User: The target is a SPOR domain-containing protein from Sphingomonadales, and the binder is a nanobody. Where do they meet?

Target: MDITKIEVPRERNEPVSPPPTLAHPARHWVQVATGKDISALAFDWRRIARKADKLLDGKGPFTTPWVEANRLLAGPYDTASAARLVVNQLKENGIDSFTFTSDAGQEIAPLD

Starting nanobody: EVQLVESGGGLVQAGGSLRLSCVASGIDVSLNNMAWYRQPPGNERDWVATIFTRFPVYADSVKGRFTVSRDNAKNTLYLQMNSLEPEDTATYYCWDERDRIWGQGTLVTVSS

Predicted starting complex, target first:
């Protein structure tokens, strides 16, 4: 039996198939950059996170497509207010950002 | 009561230049994700450029020819369009993502 064909342990086995309609509710994020090149966004994240003095520890990086580019996101945060607080804290560290709320089920991928 | 007012459109010969302005009221352009879009005659509205904080991003079709900028003291976005081509003929719109507000648009016609 080729174990490499087992996709993820996530599947308990008997595929209790996950609910098919929505994987998750809308989520709240902080967008810290926008760019076309995913590898360049990875460098941007390291620079921004270092300047953020631990404000973004454990919160990213994530990306999602937007127009011809990608959003670079920190999160998720439990509420829009929590995301806005982070935006304000980042501004005190000289980092401009803004809140972004994803649609329920919207694919947002870890970067790396 | 957010308003965005574009101006600076007109008729120009191919190879020419124009500078568009978007004057905002009711918001602070430095604290919002602001963008330029355009709608060619008979077509959908296409993204042109975003100035997100300090790192402008451009559609491939205009990169190297167009420059987006802002003047925070005048609460105004600009789009400098150089080396215009007939394919740049469109109504150009300013966009405020936070409030989901469009301006009224300014028409640019590039003749050959």
């Amino acid at each position: 039996m080729d174990i490499t064909k087992i996709e993820v342990p996530r599947e308990r086995n008997e595929p209790v198939s996950p609910p098919p309609t929505l994987a998750h509710p809308a989520r709240h994020w902080v967008q810290v950059a926008t760019g076309k090149d995913i590898s360049a966004l990875a460098f941007d994240w390291r620079r921004i996170a270092r300047k953020a003095d631990k404000l973004l520890d454990g919160k990213g990086p994530f990306t999602t497509p937007w127009v011809e580019a990608n959003r670079l996101l920190a999160g998720p945060y439990d509420t829009a207010s929590a995301a806005r607080l982070v935006v304000n804290q980042l501004k005190e560290n000289g980092i401009d950002s803004f809140t972004f709320t994803s649609d329920a089920g919207q694919e947002i991928a870890p970067l790396d | 009561e957010v308003q965005l007012v574009e101006s600076g459109g007109g008729l120009v010969q191919a190879g020419g230049s124009l500078r568009l302005s978007c004057v905002a009221s009711g918001i602070d352009v430095s604290l919002n994700n602001m963008a330029w879009y355009r709608q060619p005659p008979g077509n959908e509205r296409d993204w042109v450029a975003t100035i997100f904080t300090r790192f402008p991003v451009y559609a491939d079709s205009v990169k190297g020819r167009f420059t987006v900028s802002r003047d925070n003291a005048k609460n105004t976005l600009y789009l400098q369009m150089n080396s215009l081509e007939p394919e740049d003929t469109a109504t150009y719109y300013c966009w405020d993502e936070r409030d989901r507000i469009w301006g009224q648009g300014t028409l640019v016609t590039v003749s050959s």

Model: The site spans target strands bearing Val32, Ala33, Thr34, Trp66, Arg71 and Phe98, and loops bearing Lys36, Val67, Glu68 and Asp96. Numbering runs sequentially along each chain, without an antibody scheme. All structures and binding outcomes here are computed rather than measured.

User: What does V57L do?

Model: Val57, in CDR2, rests against target Thr34 and Lys36. The mutation is predicted to improve binding, so this becomes the working design. Leucine contacts target Thr34 and Gly35, and may fit better because it branches farther from the backbone.

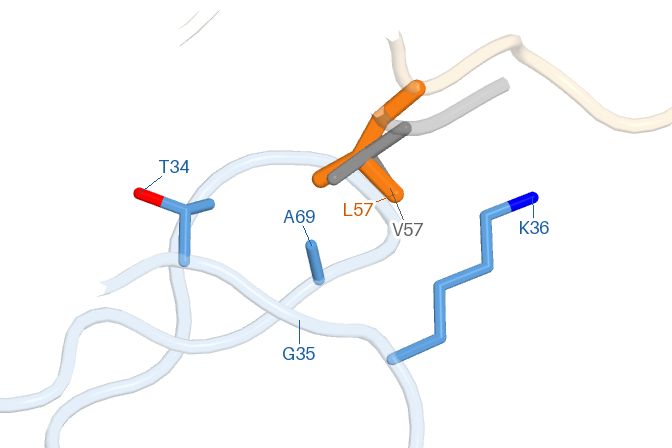
V57L near target Thr34, Gly35 and Lys36, with the old side chain gray, the new one orange and target residues blue. Dashes in these pictures mark polar contacts in a single prediction; the text counts only contacts that most of the models share.

User: What about T53K?

Model: Thr53 in CDR2 touches target Asp96. Predicted binding is weaker. Lysine adds contact with target Phe98, but binder Phe52 and Leu57 lose target Thr34, suggesting that a long side chain unsettles its neighbors.

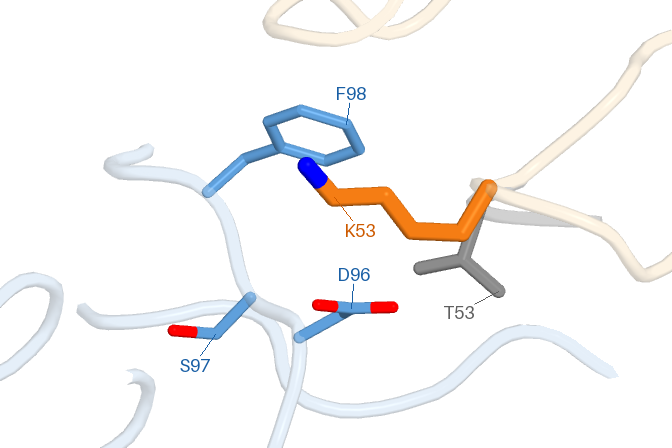
T53K beside target Asp96 and Phe98.

User: And T53M?

Model: Replacing the same threonine beside target Asp96 is computed to be unfavorable, so Thr53 stays. Methionine also reaches target Phe98, while binder Leu57 again loses target Thr34. Length may matter more than charge.

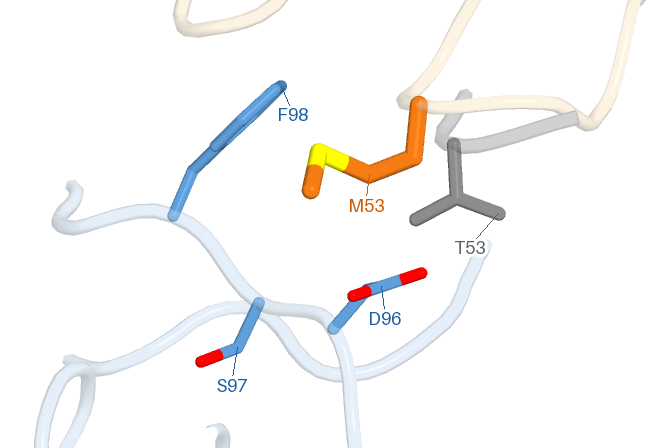
T53M beside target Asp96 and Phe98.

User: How does R54V fare?

Model: Arg54 in CDR2 has no lasting target contact. Valine is predicted to impair binding greatly and is dropped. No reliable pose emerges, and the contacts do not explain why.

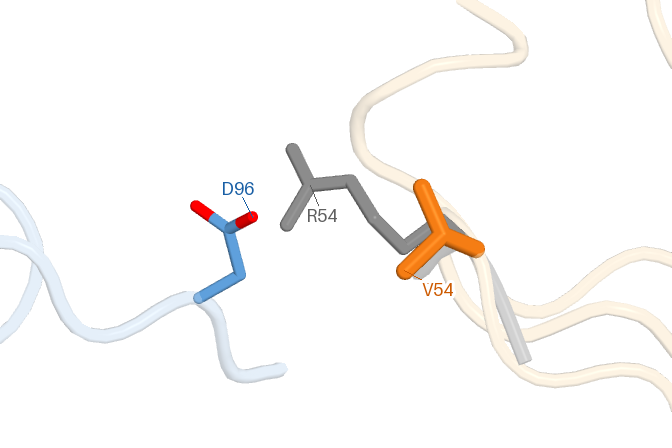
R54V overlaid on the earlier pose, near target Asp96.

User: What happens with E97D?

Model: Glu97 in CDR3 forms a salt bridge with target Arg71. The mutation is predicted to stabilize the complex and joins V57L in the working design. Aspartate keeps the bridge and meets target Trp66, as does binder Asn33, while binder Arg98 reaches target Phe98. The shorter acid probably lets the loop settle closer.

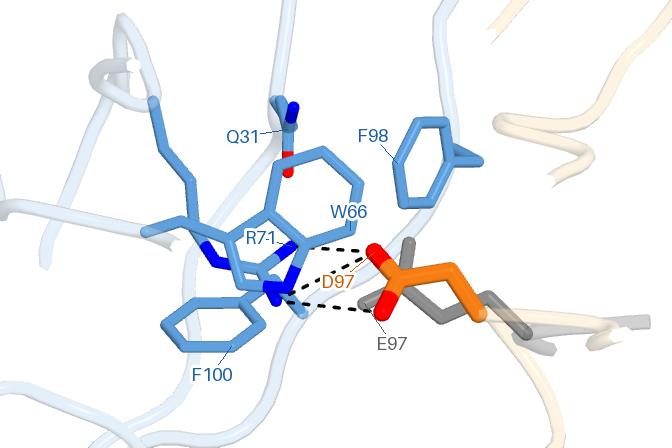
E97D with target Trp66, Arg71 and Phe98.

User: What does T53K do on this background?

Model: Binder Thr53 now only grazes target Asp96. Lysine is predicted to impair binding, so threonine remains. It touches Asp96 and hydrogen-bonds to its backbone, which may not repay the cost of confining a long, flexible chain.

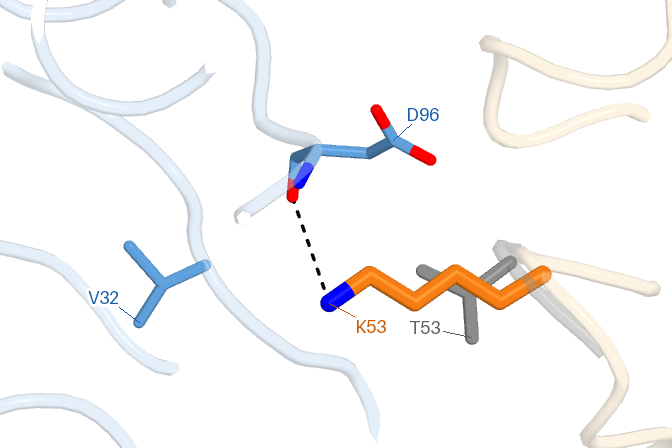
T53K with target Val32 and Asp96.

User: And L57W?

Model: Binder Leu57 lies against target Thr34. Predicted binding is far weaker with tryptophan, and leucine stays. The model finds no convincing pose, possibly because the large ring lacks room.

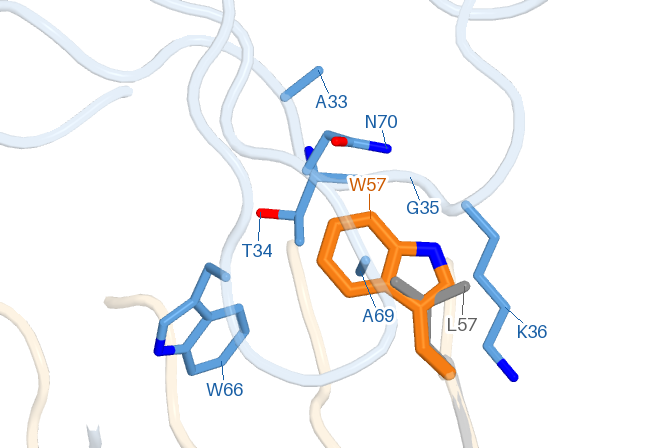
L57W overlaid on the earlier pose, near target Thr34, Gly35 and Lys36.

User: What about L31I/T50W?

Model: Leu31 in CDR1 contacts target Asp96, and Thr50 in CDR2 contacts target Trp66. The pair is computed to be highly unfavorable, with no dependable pose, and is discarded. Crowding between the tryptophans is plausible, but neither mutation is tested alone.

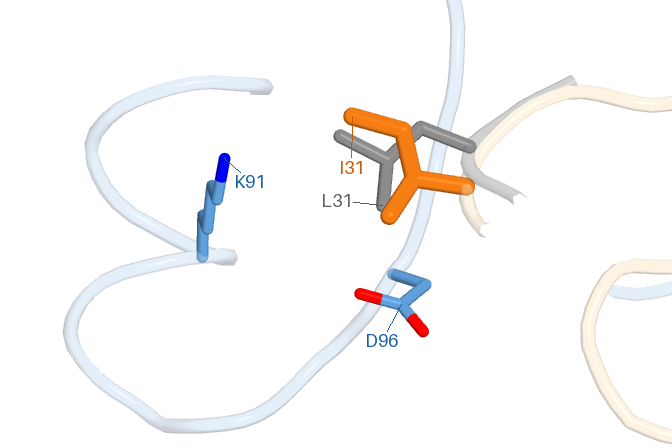
L31I overlaid on the earlier pose, near target Lys91 and Asp96.

User: How does F52L do?

Model: Phe52 in CDR2 covers target Val32, Ala33 and Phe98. Leucine is predicted to destabilize the complex and is not kept. It touches target Thr34 instead, and other binder contacts with target Lys36, Trp66 and Phe98 disappear. This patch seems to suit a broad, flat ring.

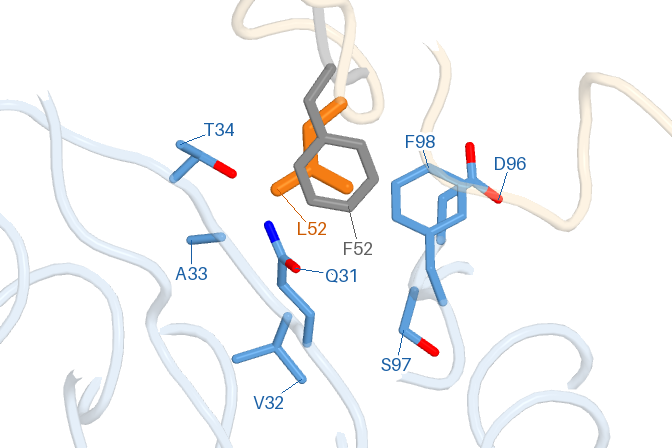
F52L among target Val32, Ala33, Thr34 and Phe98.

User: What does A59N change?

Model: Ala59 in CDR2 lightly brushes target Lys36 and Glu68. Predicted binding becomes much weaker, so alanine stays. Asparagine hydrogen-bonds to target Glu68, but binder Asp60 loses its backbone hydrogen bond to that residue. The added bulk may disturb how these segments align.

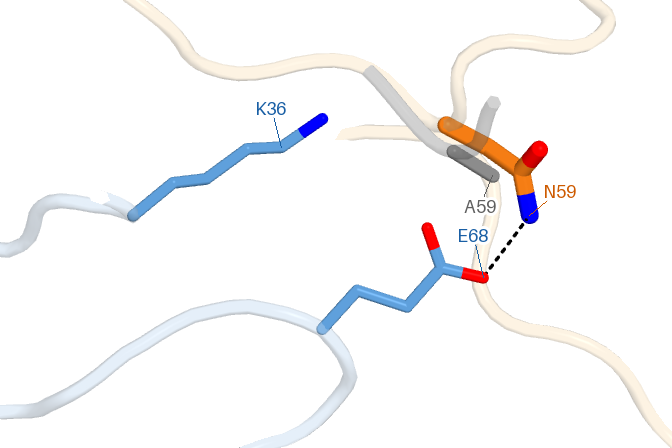
A59N beside target Lys36 and Glu68.

User: And R100Q?

Model: Arg100 in CDR3 hydrogen-bonds to the backbone of target Thr101 and forms a salt bridge with target Asp103. Glutamine is predicted to impair binding severely and is rejected. It finds no steady partner, and binder Phe52 loses target Val32 and Ala33. Arginine's reach and charge may help position this edge.

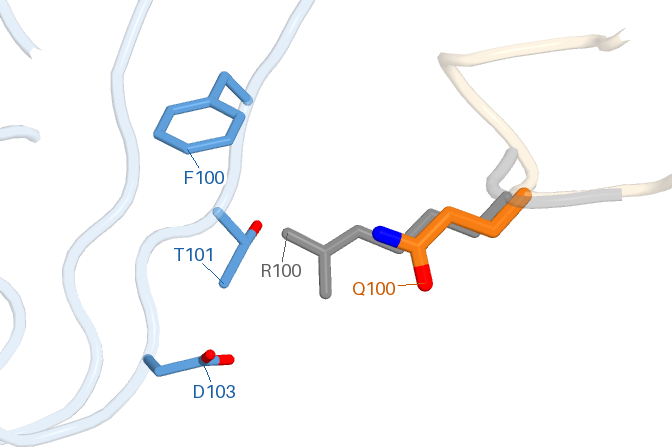
R100Q near target Phe100, Thr101 and Asp103.

User: What about N32S/F55T?

Model: Asn32 in CDR1 skims target Phe98, while Phe55 in CDR2 has no regular target contact. Together the mutations are computed to be favorable, and both enter the working design. Serine still only skims Phe98, threonine gains no partner, and binder Arg100 loses its bridge to target Asp103. The contacts do not explain the gain, and neither mutation can be credited alone.

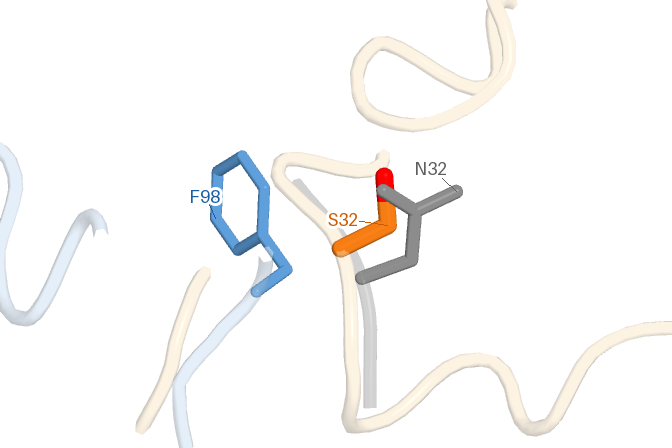
N32S beside target Phe98.

User: How does D97G fare?

Model: Binder Asp97 touches target Trp66 and pairs with target Arg71. Glycine is predicted to destabilize the complex greatly, leaving no trustworthy pose, so aspartate stays. Losing both the charge and the packing probably removes an anchor.

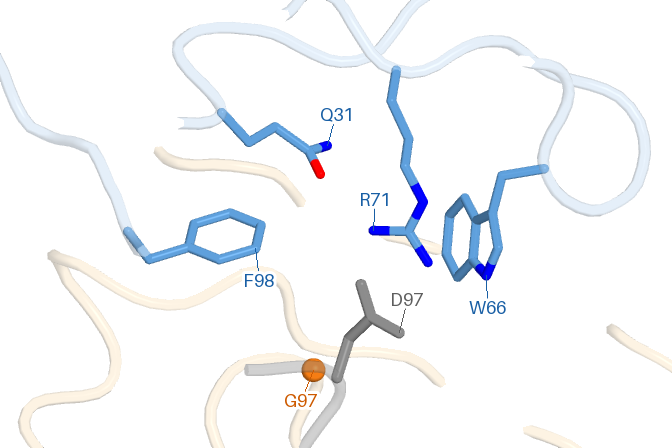
D97G overlaid on the earlier pose, near target Trp66 and Arg71.

User: What happens with S32I?

Model: Binder Ser32 makes only faint contact with target Phe98. Predicted binding is far weaker, and serine is retained. Isoleucine's contact is similarly faint, but the nanobody shifts. Despite some new contacts, binder Leu31 loses target Asp96, and binder Asn33 loses target Trp66 and a hydrogen bond to target Thr34. A bulky branched residue may displace CDR1.

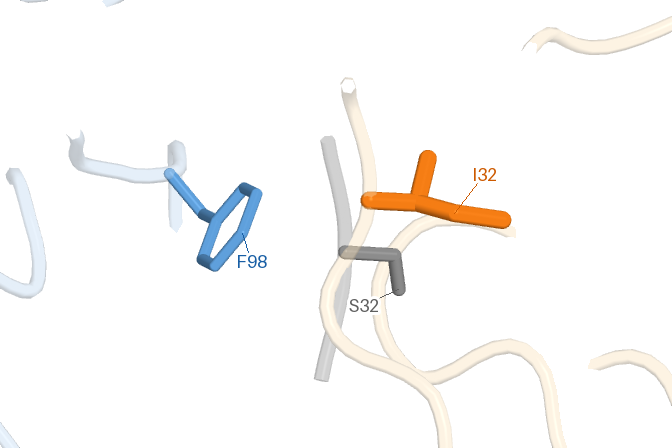
S32I near target Phe98, with the old binder overlaid on the new pose.

User: And D99N/R100Q?

Model: In CDR3, Asp99 has no steady target partner, and Arg100 now just brushes target Phe100, Thr101 and Asp103. This design is computed to be unfavorable and is set aside. Neither new residue holds a target contact. That fits the result for R100Q alone, though the effect of D99N is unresolved.

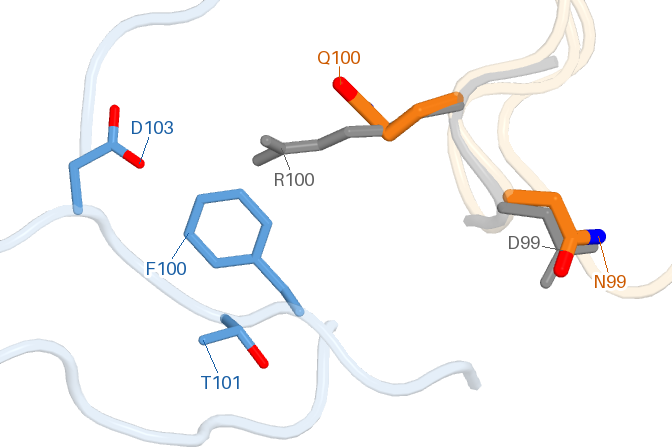
D99N/R100Q near target Phe100, Thr101 and Asp103.

User: What does L57A do?

Model: Binder Leu57 sits against target Thr34 and Gly35. Predicted binding is essentially unchanged, and the working design keeps leucine. Alanine touches target Lys36, while binder Trp47 gains target Trp66 and binder Phe52 gains target Gln31. These adjustments may offset the lost packing.

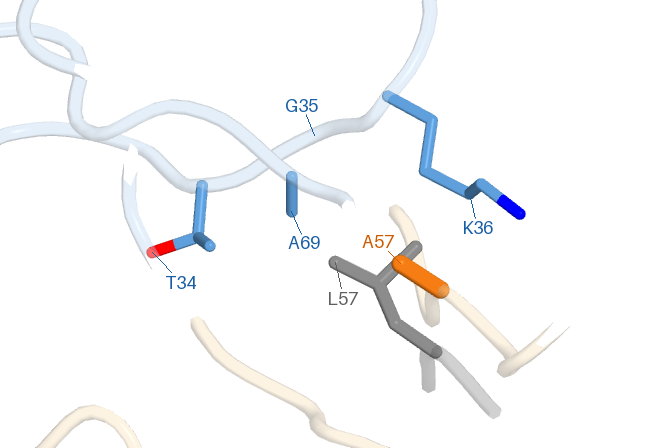
L57A near target Thr34, Gly35 and Lys36.

User: How about S30N/F52Y?

Model: Ser30 in CDR1 grazes target Asp96, and binder Phe52 contacts target Val32, Ala33, Asp96, Ser97 and Phe98. The pair is predicted to impair binding and is dropped. Asparagine still grazes Asp96. Tyrosine keeps much of the packing and hydrogen-bonds to the backbones of target Gln31 and Asp96, while binder Arg54 nears target Arg47. Hydroxyl burial or charge repulsion could be costly, but the two mutations' effects cannot be separated.

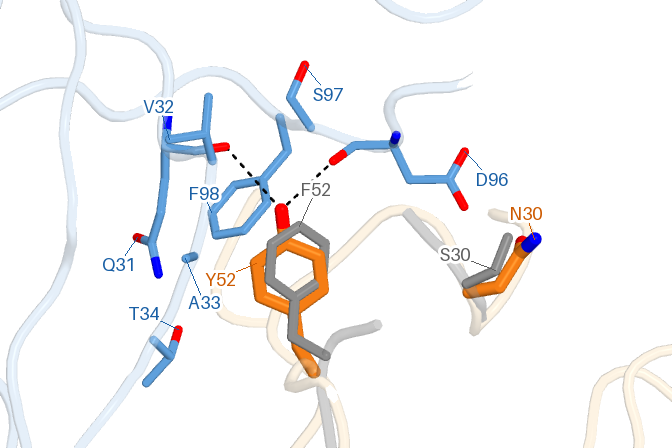
S30N/F52Y with target Gln31, Val32, Asp96 and Phe98.

User: And F52M/D97L?

Model: Binder Phe52 covers the patch around target Phe98, and binder Asp97 engages target Trp66 and Arg71. Predicted binding is much weaker, with no credible pose, so neither mutation is kept. Losing both ring and salt bridge is the likely cause, in unknown proportions.

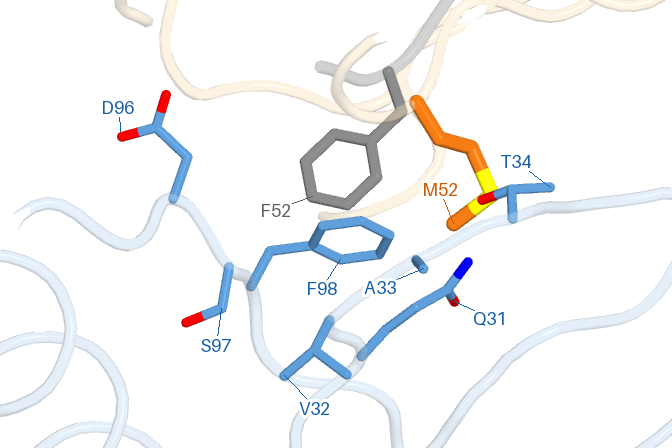
F52M overlaid on the earlier pose, near target Val32, Ala33 and Phe98.

User: Which design is best overall?

Model: It carries N32S/F55T/V57L/E97D. Its predicted binding is far stronger than the starting nanobody's, and its interface is modelled with confidence.

Final nanobody: EVQLVESGGGLVQAGGSLRLSCVASGIDVSLSNMAWYRQPPGNERDWVATIFTRTPLYADSVKGRFTVSRDNAKNTLYLQMNSLEPEDTATYYCWDDRDRIWGQGTLVTVSS

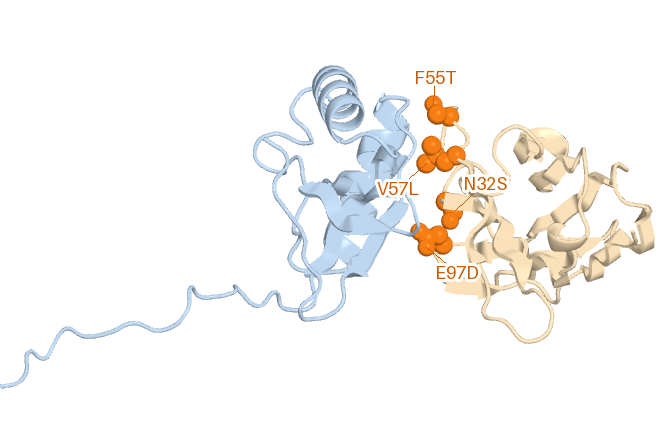
The final complex, with the target pale blue, the binder pale orange and the N32S/F55T/V57L/E97D side chains as orange spheres.

User: What does this target want from a binder?

Model: The predictions favor phenylalanine at binder position 52, over target Val32, Ala33 and Phe98, and a short acid at binder position 97, beside target Trp66 and Arg71. Around these, binder Asn33 and Thr50 meet target Trp66, while binder Trp47, Tyr58 and Asp60 hold the target loops carrying Lys36 and Glu68.

Elsewhere on the binder, they favor small residues at 32 and 59, threonine at 53, leucine or alanine at 57, and arginine at 54 and 100. Ser32 and Thr55 are supported as a pair. They disfavor long chains at 53, tryptophan at 57, isoleucine at 32, and removing the ring at 52 or the acid at 97. Extra hydrogen bonds do not by themselves strengthen predicted binding.